# Designing a minibinder for a Streptomyces DUF6086 family protein

The target is a DUF6086 family protein from Streptomyces: MSQFFHCDGVTLWNPSNGTARLFLHQVSFYENELALPSGIGPMVDDDAAVDPPVLHAFATALVRWRLTARHPVLSALSDGFVATALVLAERAGRPVPLPDPAAPDGGALGLPAKAGELSRAMTR

The starting minibinder is: GEELSSDDEDKLMMRQALRALEAAKELMDNGDSDDDDDEMKIAEKLYSLLKEAFMKFMKEKKKKN

Folding the sequences together gives this model.
Amino acid sequence: MSQFFHCDGVTLWNPSNGTARLFLHQVSFYENELALPSGIGPMVDDDAAVDPPVLHAFATALVRWRLTARHPVLSALSDGFVATALVLAERAGRPVPLPDPAAPDGGALGLPAKAGELSRAMTR
Amino acid sequence: GEELSSDDEDKLMMRQALRALEAAKELMDNGDSDDDDDEMKIAEKLYSLLKEAFMKFMKEKKKKN
């Protein structure tokens, strides 16, 4: 049993129902916290449409939020979701620019490496 | 070879969520609790949401067996 995240007939991600549900619950949380639509979903009949420009704007705001988070607890909880959103935005053809990874401490905080790991594991 | 590739993805996502929950708990236990309360309240909501979603995932994974 699986779900499809797609745009314009192209499958971006085809996770199991459990993985999709874990992700979509977090999507709803971050939409509320950022006061922005995500461009992801809703899920209808095992299909969720992805709107690439809306997702790009959402993921851009999400990265900014993550990089300005002051509490390490919040950072620890959010990194996986942020990385997953970055992979989806890239697969939708609108990669989110990240700060220079050579920047000390304040660069991308390891997000490119996390996104790379997830991209290798996220099924299509 | 992609036998269990969906299962491998599930394991990665569950491990990621568990690591996030464990890291957050350790930071809350060892951290200074006089930090900005607004971000900590957001973090507590996210912790509860992620934990609940993770537990549902674990429960549904067992039920499929």

Nothing here is measured in a lab: every structure and every outcome comes from a prediction model.

## The second helix and the target's C-terminal end

Binder A53, in the second helix, rests against target L22. What does A to Q at position 53 do? Predicted affinity rises, and this design becomes the baseline. Q53 lies against target H25 instead, perhaps because a longer, polar side chain can reach and suit that ring.

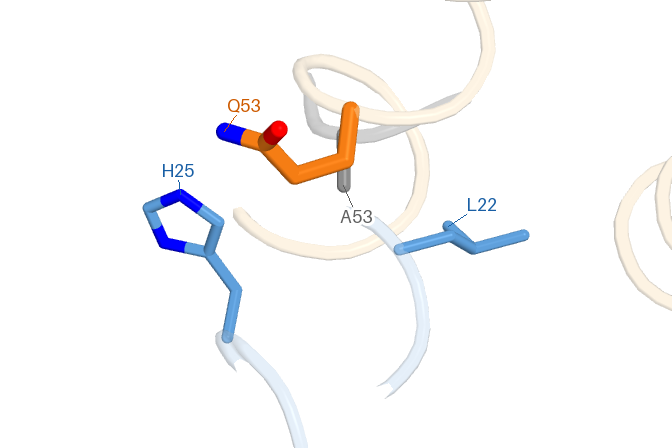
A to Q at position 53 beside target L22 and H25, with the old side chain gray, the new one orange and target residues blue. The close-ups each come from a single predicted structure, whose polar contacts are dashed; the discussion ignores those that don't recur across predictions.

In the first helix, binder E9 hydrogen-bonds to target W13 and T123. Binder L27 meets target P72 and V73, and binder F57 covers target G18 and T19. What follows from E to W at position 9, L to V at 27 and F to I at 57? The calculation strongly disfavors them. No reliable complex emerges, so contacts cannot explain the result.

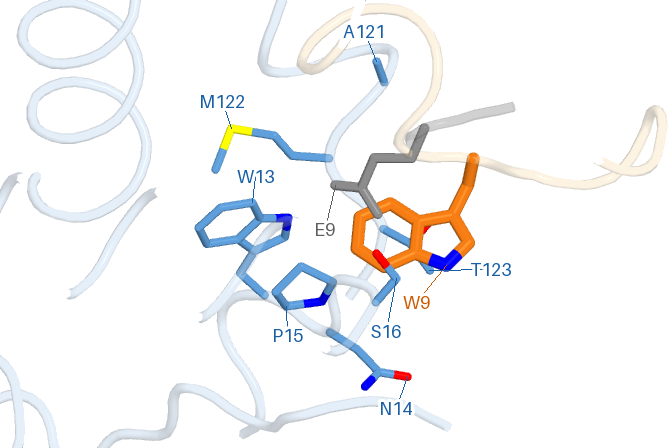
E to W at position 9, near target W13, P15 and T123.

Binder A43 touches target V73 and L74, and binder E60 forms a salt bridge with target R21. How does A to P at position 43 fare, with F to M at 57 and E to T at 60? Predicted binding is reduced. M57 keeps the old contacts and adds target L22, but P43 loses target L74 and T60 loses the bridge. Proline may also strain the helix.

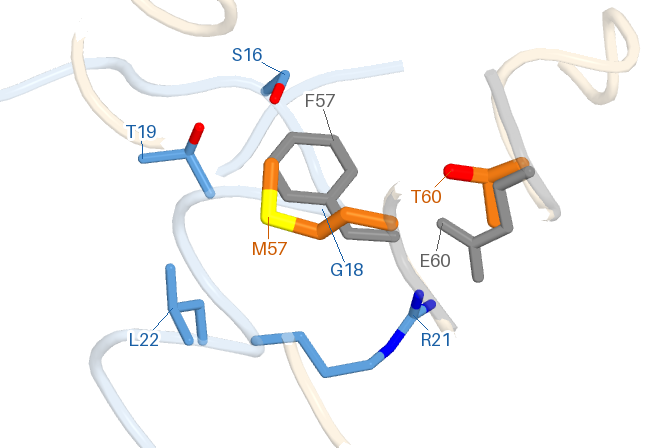
F to M at position 57 and E to T at 60, near target G18, T19, R21 and L22.

Binder M40 leans on target H71. Binder L46 sits among target F29, Y30 and L77, while binder L50 grazes target L22, Q26 and L77. What about M to N at position 40, with L to F at both 46 and 50? Predicted affinity falls sharply. Both rings make extra contact, but N40 leaves target H71 and binder E39 loses its hydrogen bond there. The added bulk may shift the helix.

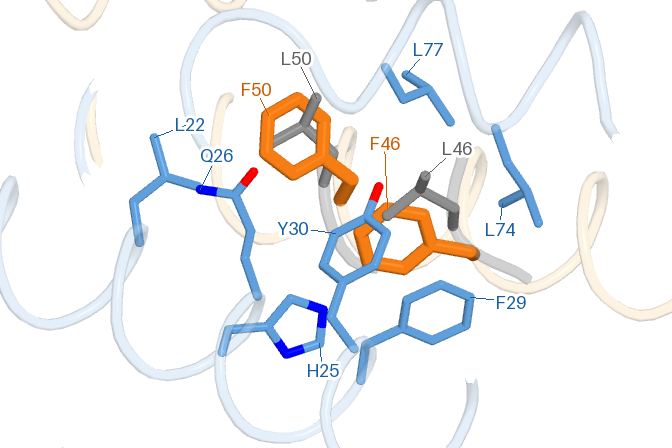
L to F at positions 46 and 50, near target L22, Q26, F29, Y30 and L77.

With the same baseline contacts in play, what comes of E to D at position 9, M to I at 40 and L to Y at 46? The design is far inferior by the score, and the model cannot place it reliably. Aspartate might be too short for E9's hydrogen bonds, though any of the three could be responsible.

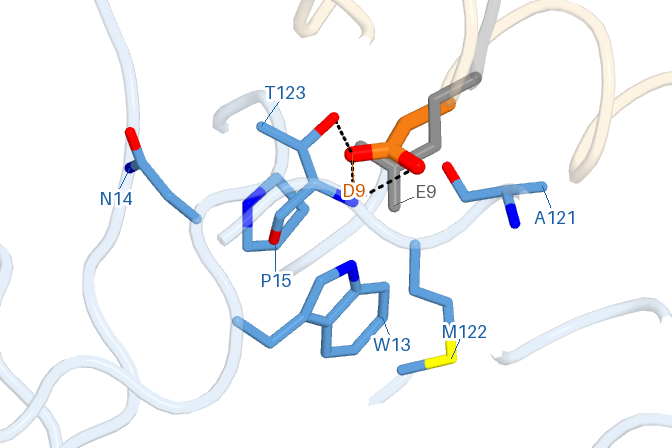
E to D at position 9, near target W13, M122 and T123.

Binder M40's partner is target H71. How does M to F at position 40 do alone? Predicted binding is essentially unchanged, so the baseline stays. F40 meets the same histidine, suggesting that either large nonpolar side chain serves.

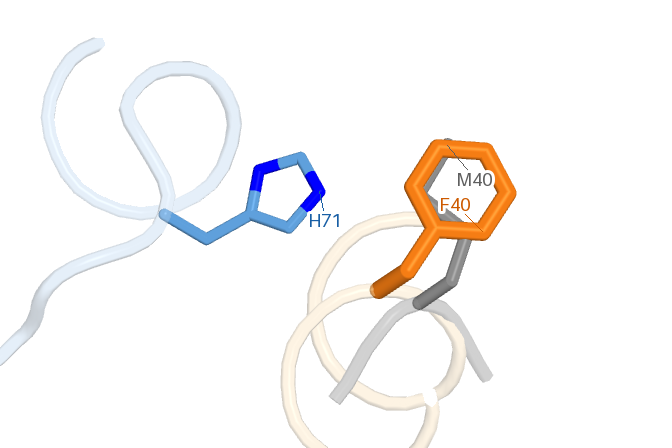
M to F at position 40, beside target H71.

Binder E39 hydrogen-bonds to the backbone of target H71. What happens with E to R at position 39, E to Y at 9 and F to Y at 57, which also alter the contacts at target W13 and T19? Predicted binding is greatly reduced. R39 bonds to the backbone of target A69 instead, and Y57 disengages. Y9 finds target T84 but gives up both original hydrogen-bond partners, while binder D10 loses its bond to target S16. The new contacts apparently cannot replace the old network.

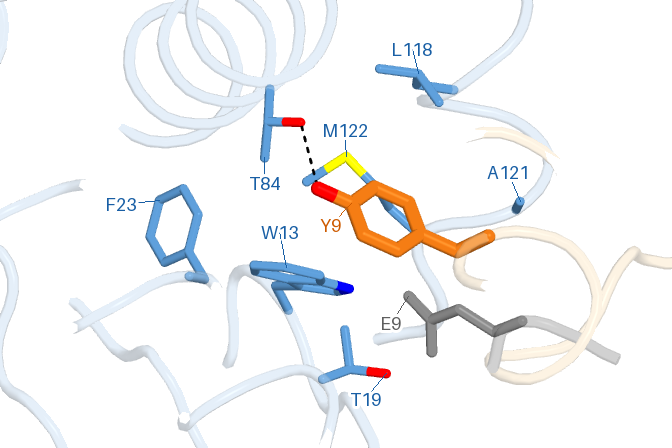
E to Y at position 9, among target W13, T19, T84 and L118.

## The first helix and the loops

Binder A20 skims target A76 and L77, and binder A24 fits against that same L77. What is the effect of A to D at position 20 and A to P at 24, with E to Q at the hydrogen-bonding position 9? Predicted affinity drops steeply, and no trustworthy pose remains to inspect. A charge beside leucine, a proline inside a helix and the lost carboxylate are all plausible causes.

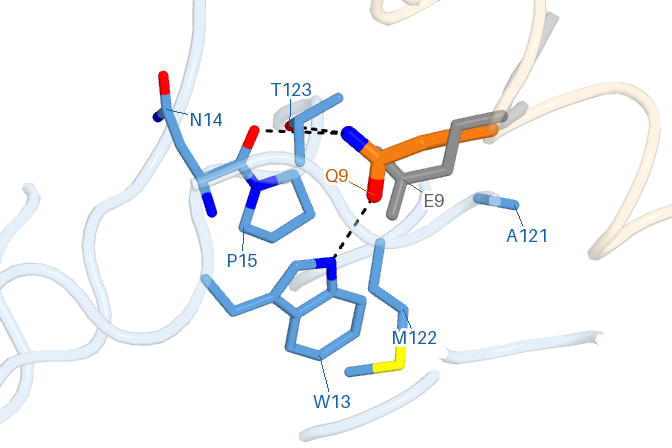
E to Q at position 9, near target W13, P15 and T123.

Binder L12 only brushes target L118 and A121. Where does L to Y at position 12 lead, paired with M to F at 40, opposite target H71? Predicted binding stays about level, and neither mutation is kept. Y12 hydrogen-bonds to target E117 and sits more fully on L118 and A121. Binder Q16 loses target G80, possibly offsetting this.

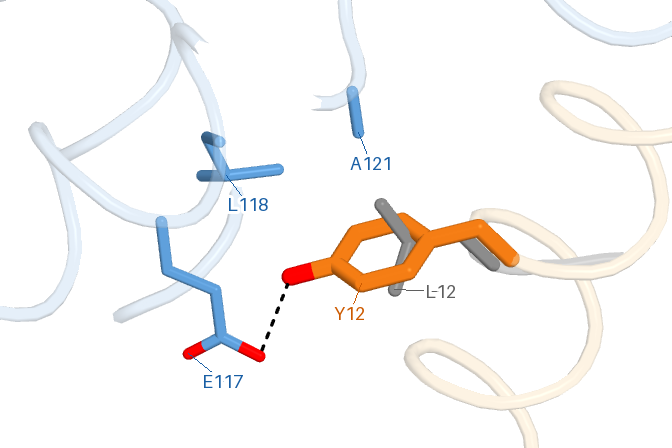
L to Y at position 12, beside target E117, L118 and A121.

Binder S6 lightly contacts target S16, and binder D32, in the loop between the helices, has no regular partner. What do S to L at position 6, D to Y at 32 and M to F at 40 bring? The calculation favors them, and all three enter the baseline. L6 covers target P15 and T123. Y32 lies on target P72, and its backbone hydrogen-bonds to target H71. Since F40 alone was neutral, the new nonpolar contacts at the two prolines probably help, though their shares are unknown.

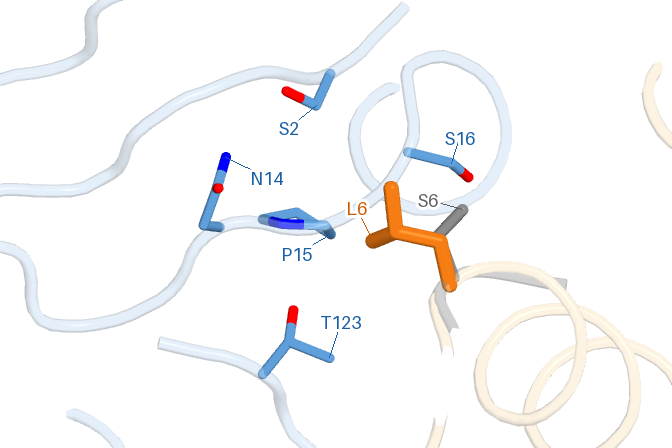
S to L at position 6, near target P15, S16 and T123.

Binder D10, next to E9, hydrogen-bonds to target S16 and T19, and binder L46 now also meets target S78. How do E to D at position 9, D to T at 10 and L to Y at 46 turn out? Predicted affinity falls a long way, with no dependable docking. D9 and Y46 appeared together in an earlier large loss, so this round cannot separate them or judge T10.

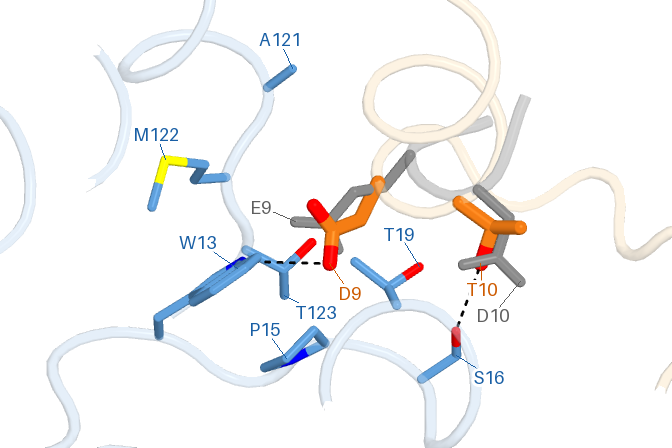
E to D at position 9 and D to T at 10, near target W13, S16, T19 and T123.

Binder A20 has slight contact with target A76 and L77, as does binder D37 with target H71. What results from A to W at position 20 and D to T at 37? The pair is heavily disfavored by the calculation. W20 reaches target G80 and T37 has no partner, while binder L6 loses target P15 and binder E9 loosens from target T123. The large ring may lever the first helix out of place.

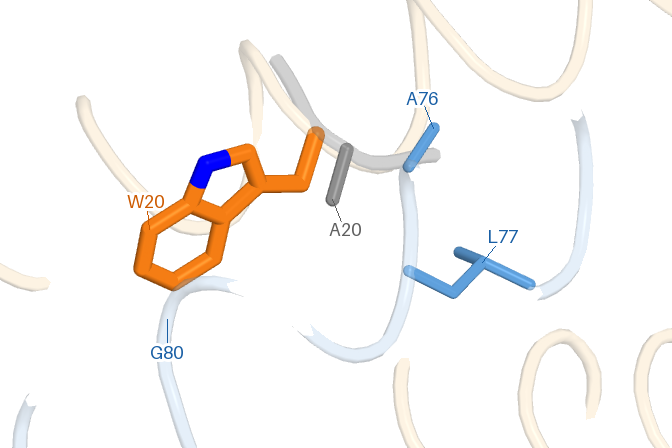
A to W at position 20, near target A76, L77 and G80.

Binder L4 touches target A121, L12 grazes that region, and E60 pairs with target R21. What about L to A at position 4, L to Y at 12 and E to D at 60? Predicted binding hardly moves, and the baseline holds. Y12 again bonds to target E117 and D60 keeps the salt bridge. A4 loses contact, however, and binder E9 and Y32 each lose a backbone hydrogen bond, so gains and losses may cancel.

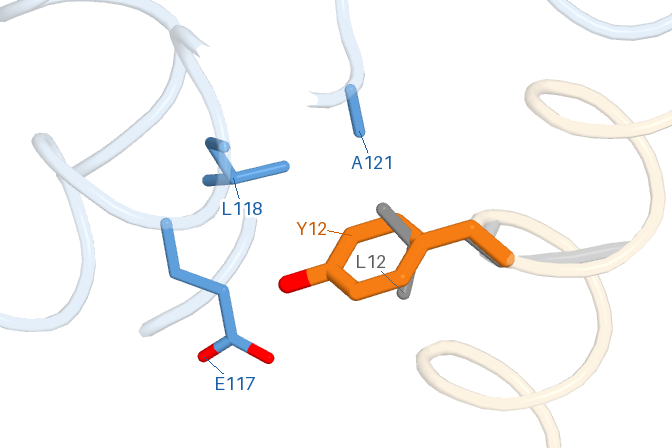
L to Y at position 12, with target E117, L118 and A121.

Binder L6 rests on target P15 and T123, binder Q53 meets target H25, and binder K64 has no lasting contact. How do L to F at position 6, Q to N at 53 and K to Y at 64 compare? They are about equal to the baseline by the score and are not adopted. F6 contacts target S2, N14 and P15, N53 hydrogen-bonds to target H25, and Y64 stays free. Positions 6 and 53 seem to accept similar chemistry in different sizes.

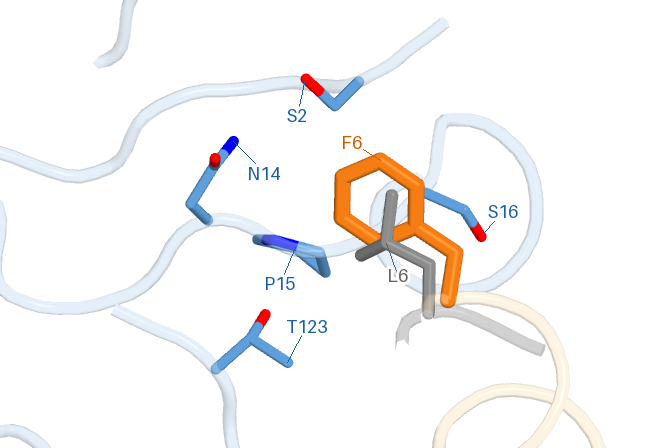
L to F at position 6, near target S2, N14 and P15.

Binder L12 still skims target L118 and A121, while binder M58 has no steady partner. What do L to Y at position 12 and M to L at 58 produce? Predicted binding is improved, and both join the baseline. Y12 makes its hydrogen bond to target E117 and covers L118 and A121, while L58 stays off the target. Y12 also appeared in two neutral rounds, so the gain may depend on its context or on an indirect effect of L58.

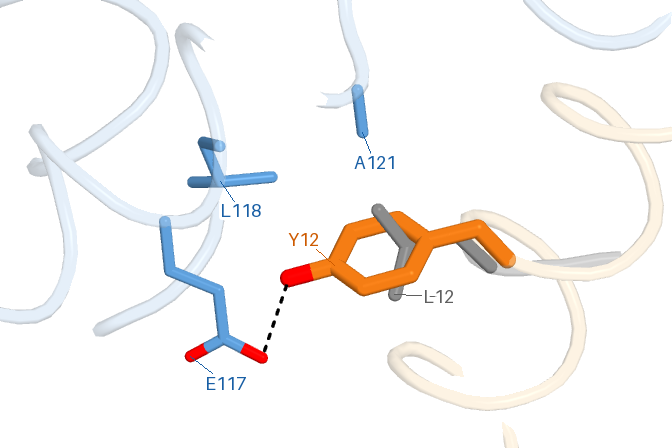
L to Y at position 12, against target E117, L118 and A121.

## Around target H71 and the ends of the chains

Binder E39 now bonds to the backbone of target R70 and H71 and forms a salt bridge with R70. Binder A43 meets target V73 and L74, and binder K64 brushes target M1. What follows from E to D at position 39, A to Y at 43 and K to M at 64? Predicted affinity falls markedly. D39 loses the bonds and the bridge, Y43 extends to target H71, binder F40 leaves that histidine, and M64 makes no contact. Aspartate probably lacks reach, and tyrosine may crowd the site.

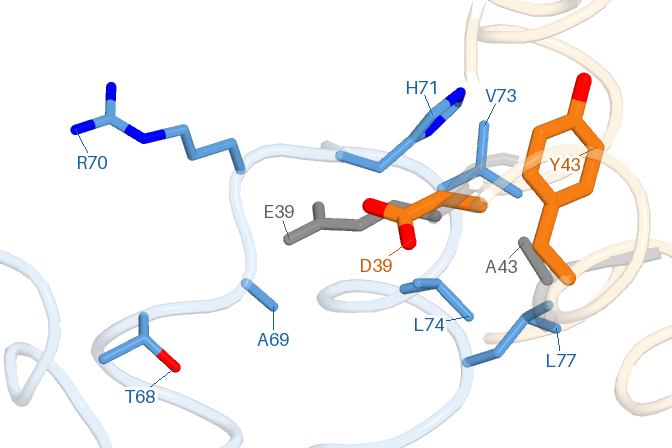
E to D at position 39 and A to Y at 43, near target R70, H71, V73 and L74.

Binder Y32 covers target P72, F40 meets target H71, and L50 lightly touches target L22, Q26 and L77. How do Y to R at position 32, F to Y at 40 and L to F at 50 fare? The design is far inferior by the score. R32 disengages, Y40 keeps its partner, and F50 presses on target L22 and Q26. Binder L49 loses target H25, as in the earlier round with F50, hinting that this ring displaces the helix, though it is never tested alone.

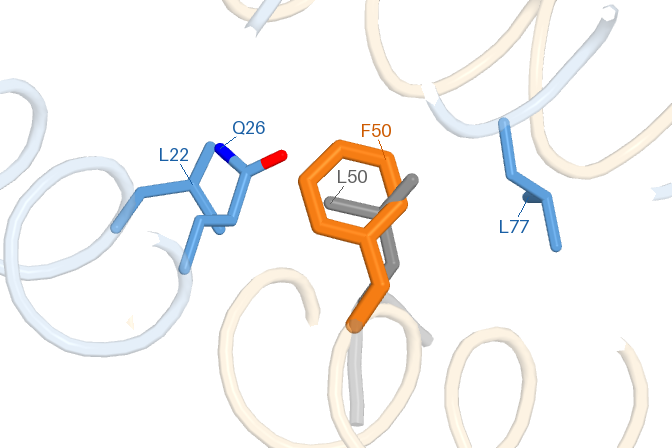
L to F at position 50, near target L22, Q26 and L77.

Besides bonding to target W13 and T123, binder E9 lies against target P15 and M122. What does E to S at position 9 do by itself? Predicted binding is greatly reduced. S9 only grazes the site and makes neither hydrogen bond, while binder L6 and F57 lose target P15 and T19, respectively. This single mutation isolates the importance of E9. Together with the rounds containing W, D, Y or Q, it suggests that both length and a carboxylate matter.

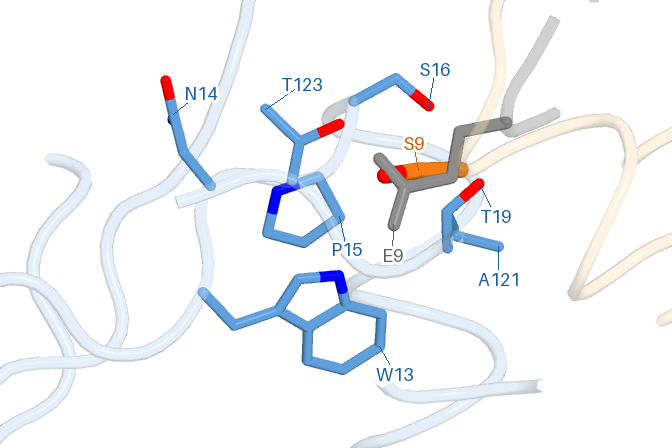
E to S at position 9, near target W13, P15 and T123.

Neither binder G1 nor binder S48 has a stable contact. What comes of G to S at position 1 and S to K at 48? Predicted binding is practically unchanged, and the baseline stands. Both new residues remain clear of the target, which likely explains the indifference.

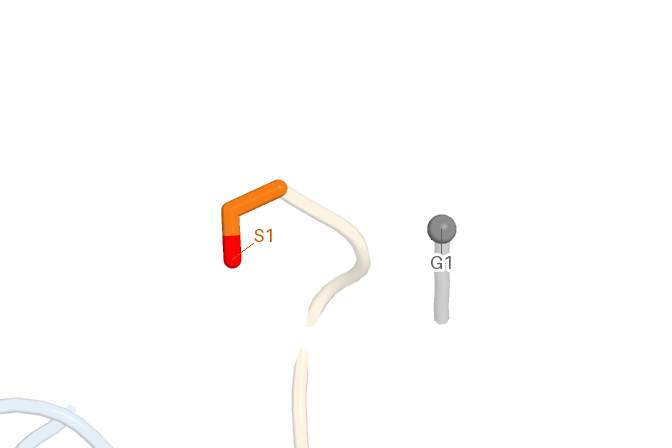
G to S at position 1, with the old binder laid onto the new pose and no target residue close enough to draw.

## What the target asks of a binder

The best design carries L6, Y12, Y32, F40, Q53 and L58. It is far superior to the start by the score, and its interface is confidently predicted: GEELSLDDEDKYMMRQALRALEAAKELMDNGYSDDDDDEFKIAEKLYSLLKEQFMKFLKEKKKKN

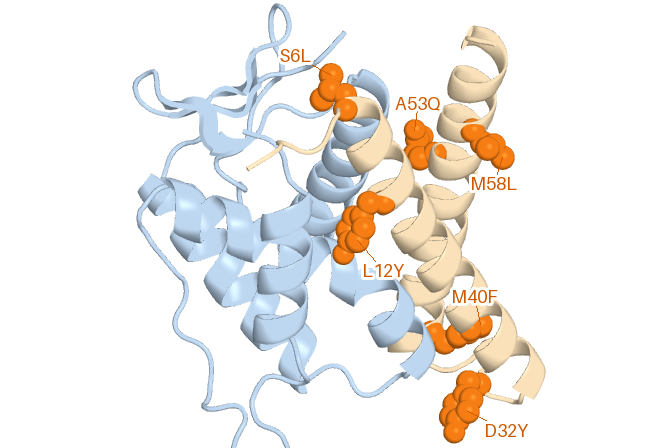
The final complex, with the target pale blue, the binder pale orange and side chains that differ from the start as orange spheres.

The predictions most clearly favor glutamate at binder position 9, bonded to target W13 and T123. On less direct evidence, they favor D10 at target S16 and T19, the long acidic E39 at target R70 and H71, and either acid at position 60 opposite target R21.

Between these polar sites, the favored designs keep small alanines at binder positions 20, 24 and 43 and leucines at 46 and 50, facing the target surface around F29, V73, L74 and L77. Larger side chains fit toward the edges: L or F at binder position 6 on target P15, Y12 at target E117, Y32 on target P72, M or F at 40 on target H71, and F57 over target G18 and T19. An amide at binder position 53 suits target H25.

The calculations argue against replacing E9. With the caveat that these mutations came in groups, they also disfavor shortening or reversing the charge of E39, prolines within the helices, and aromatic rings at positions 20, 43, 46 and 50, where extra contact comes with no predicted gain in affinity.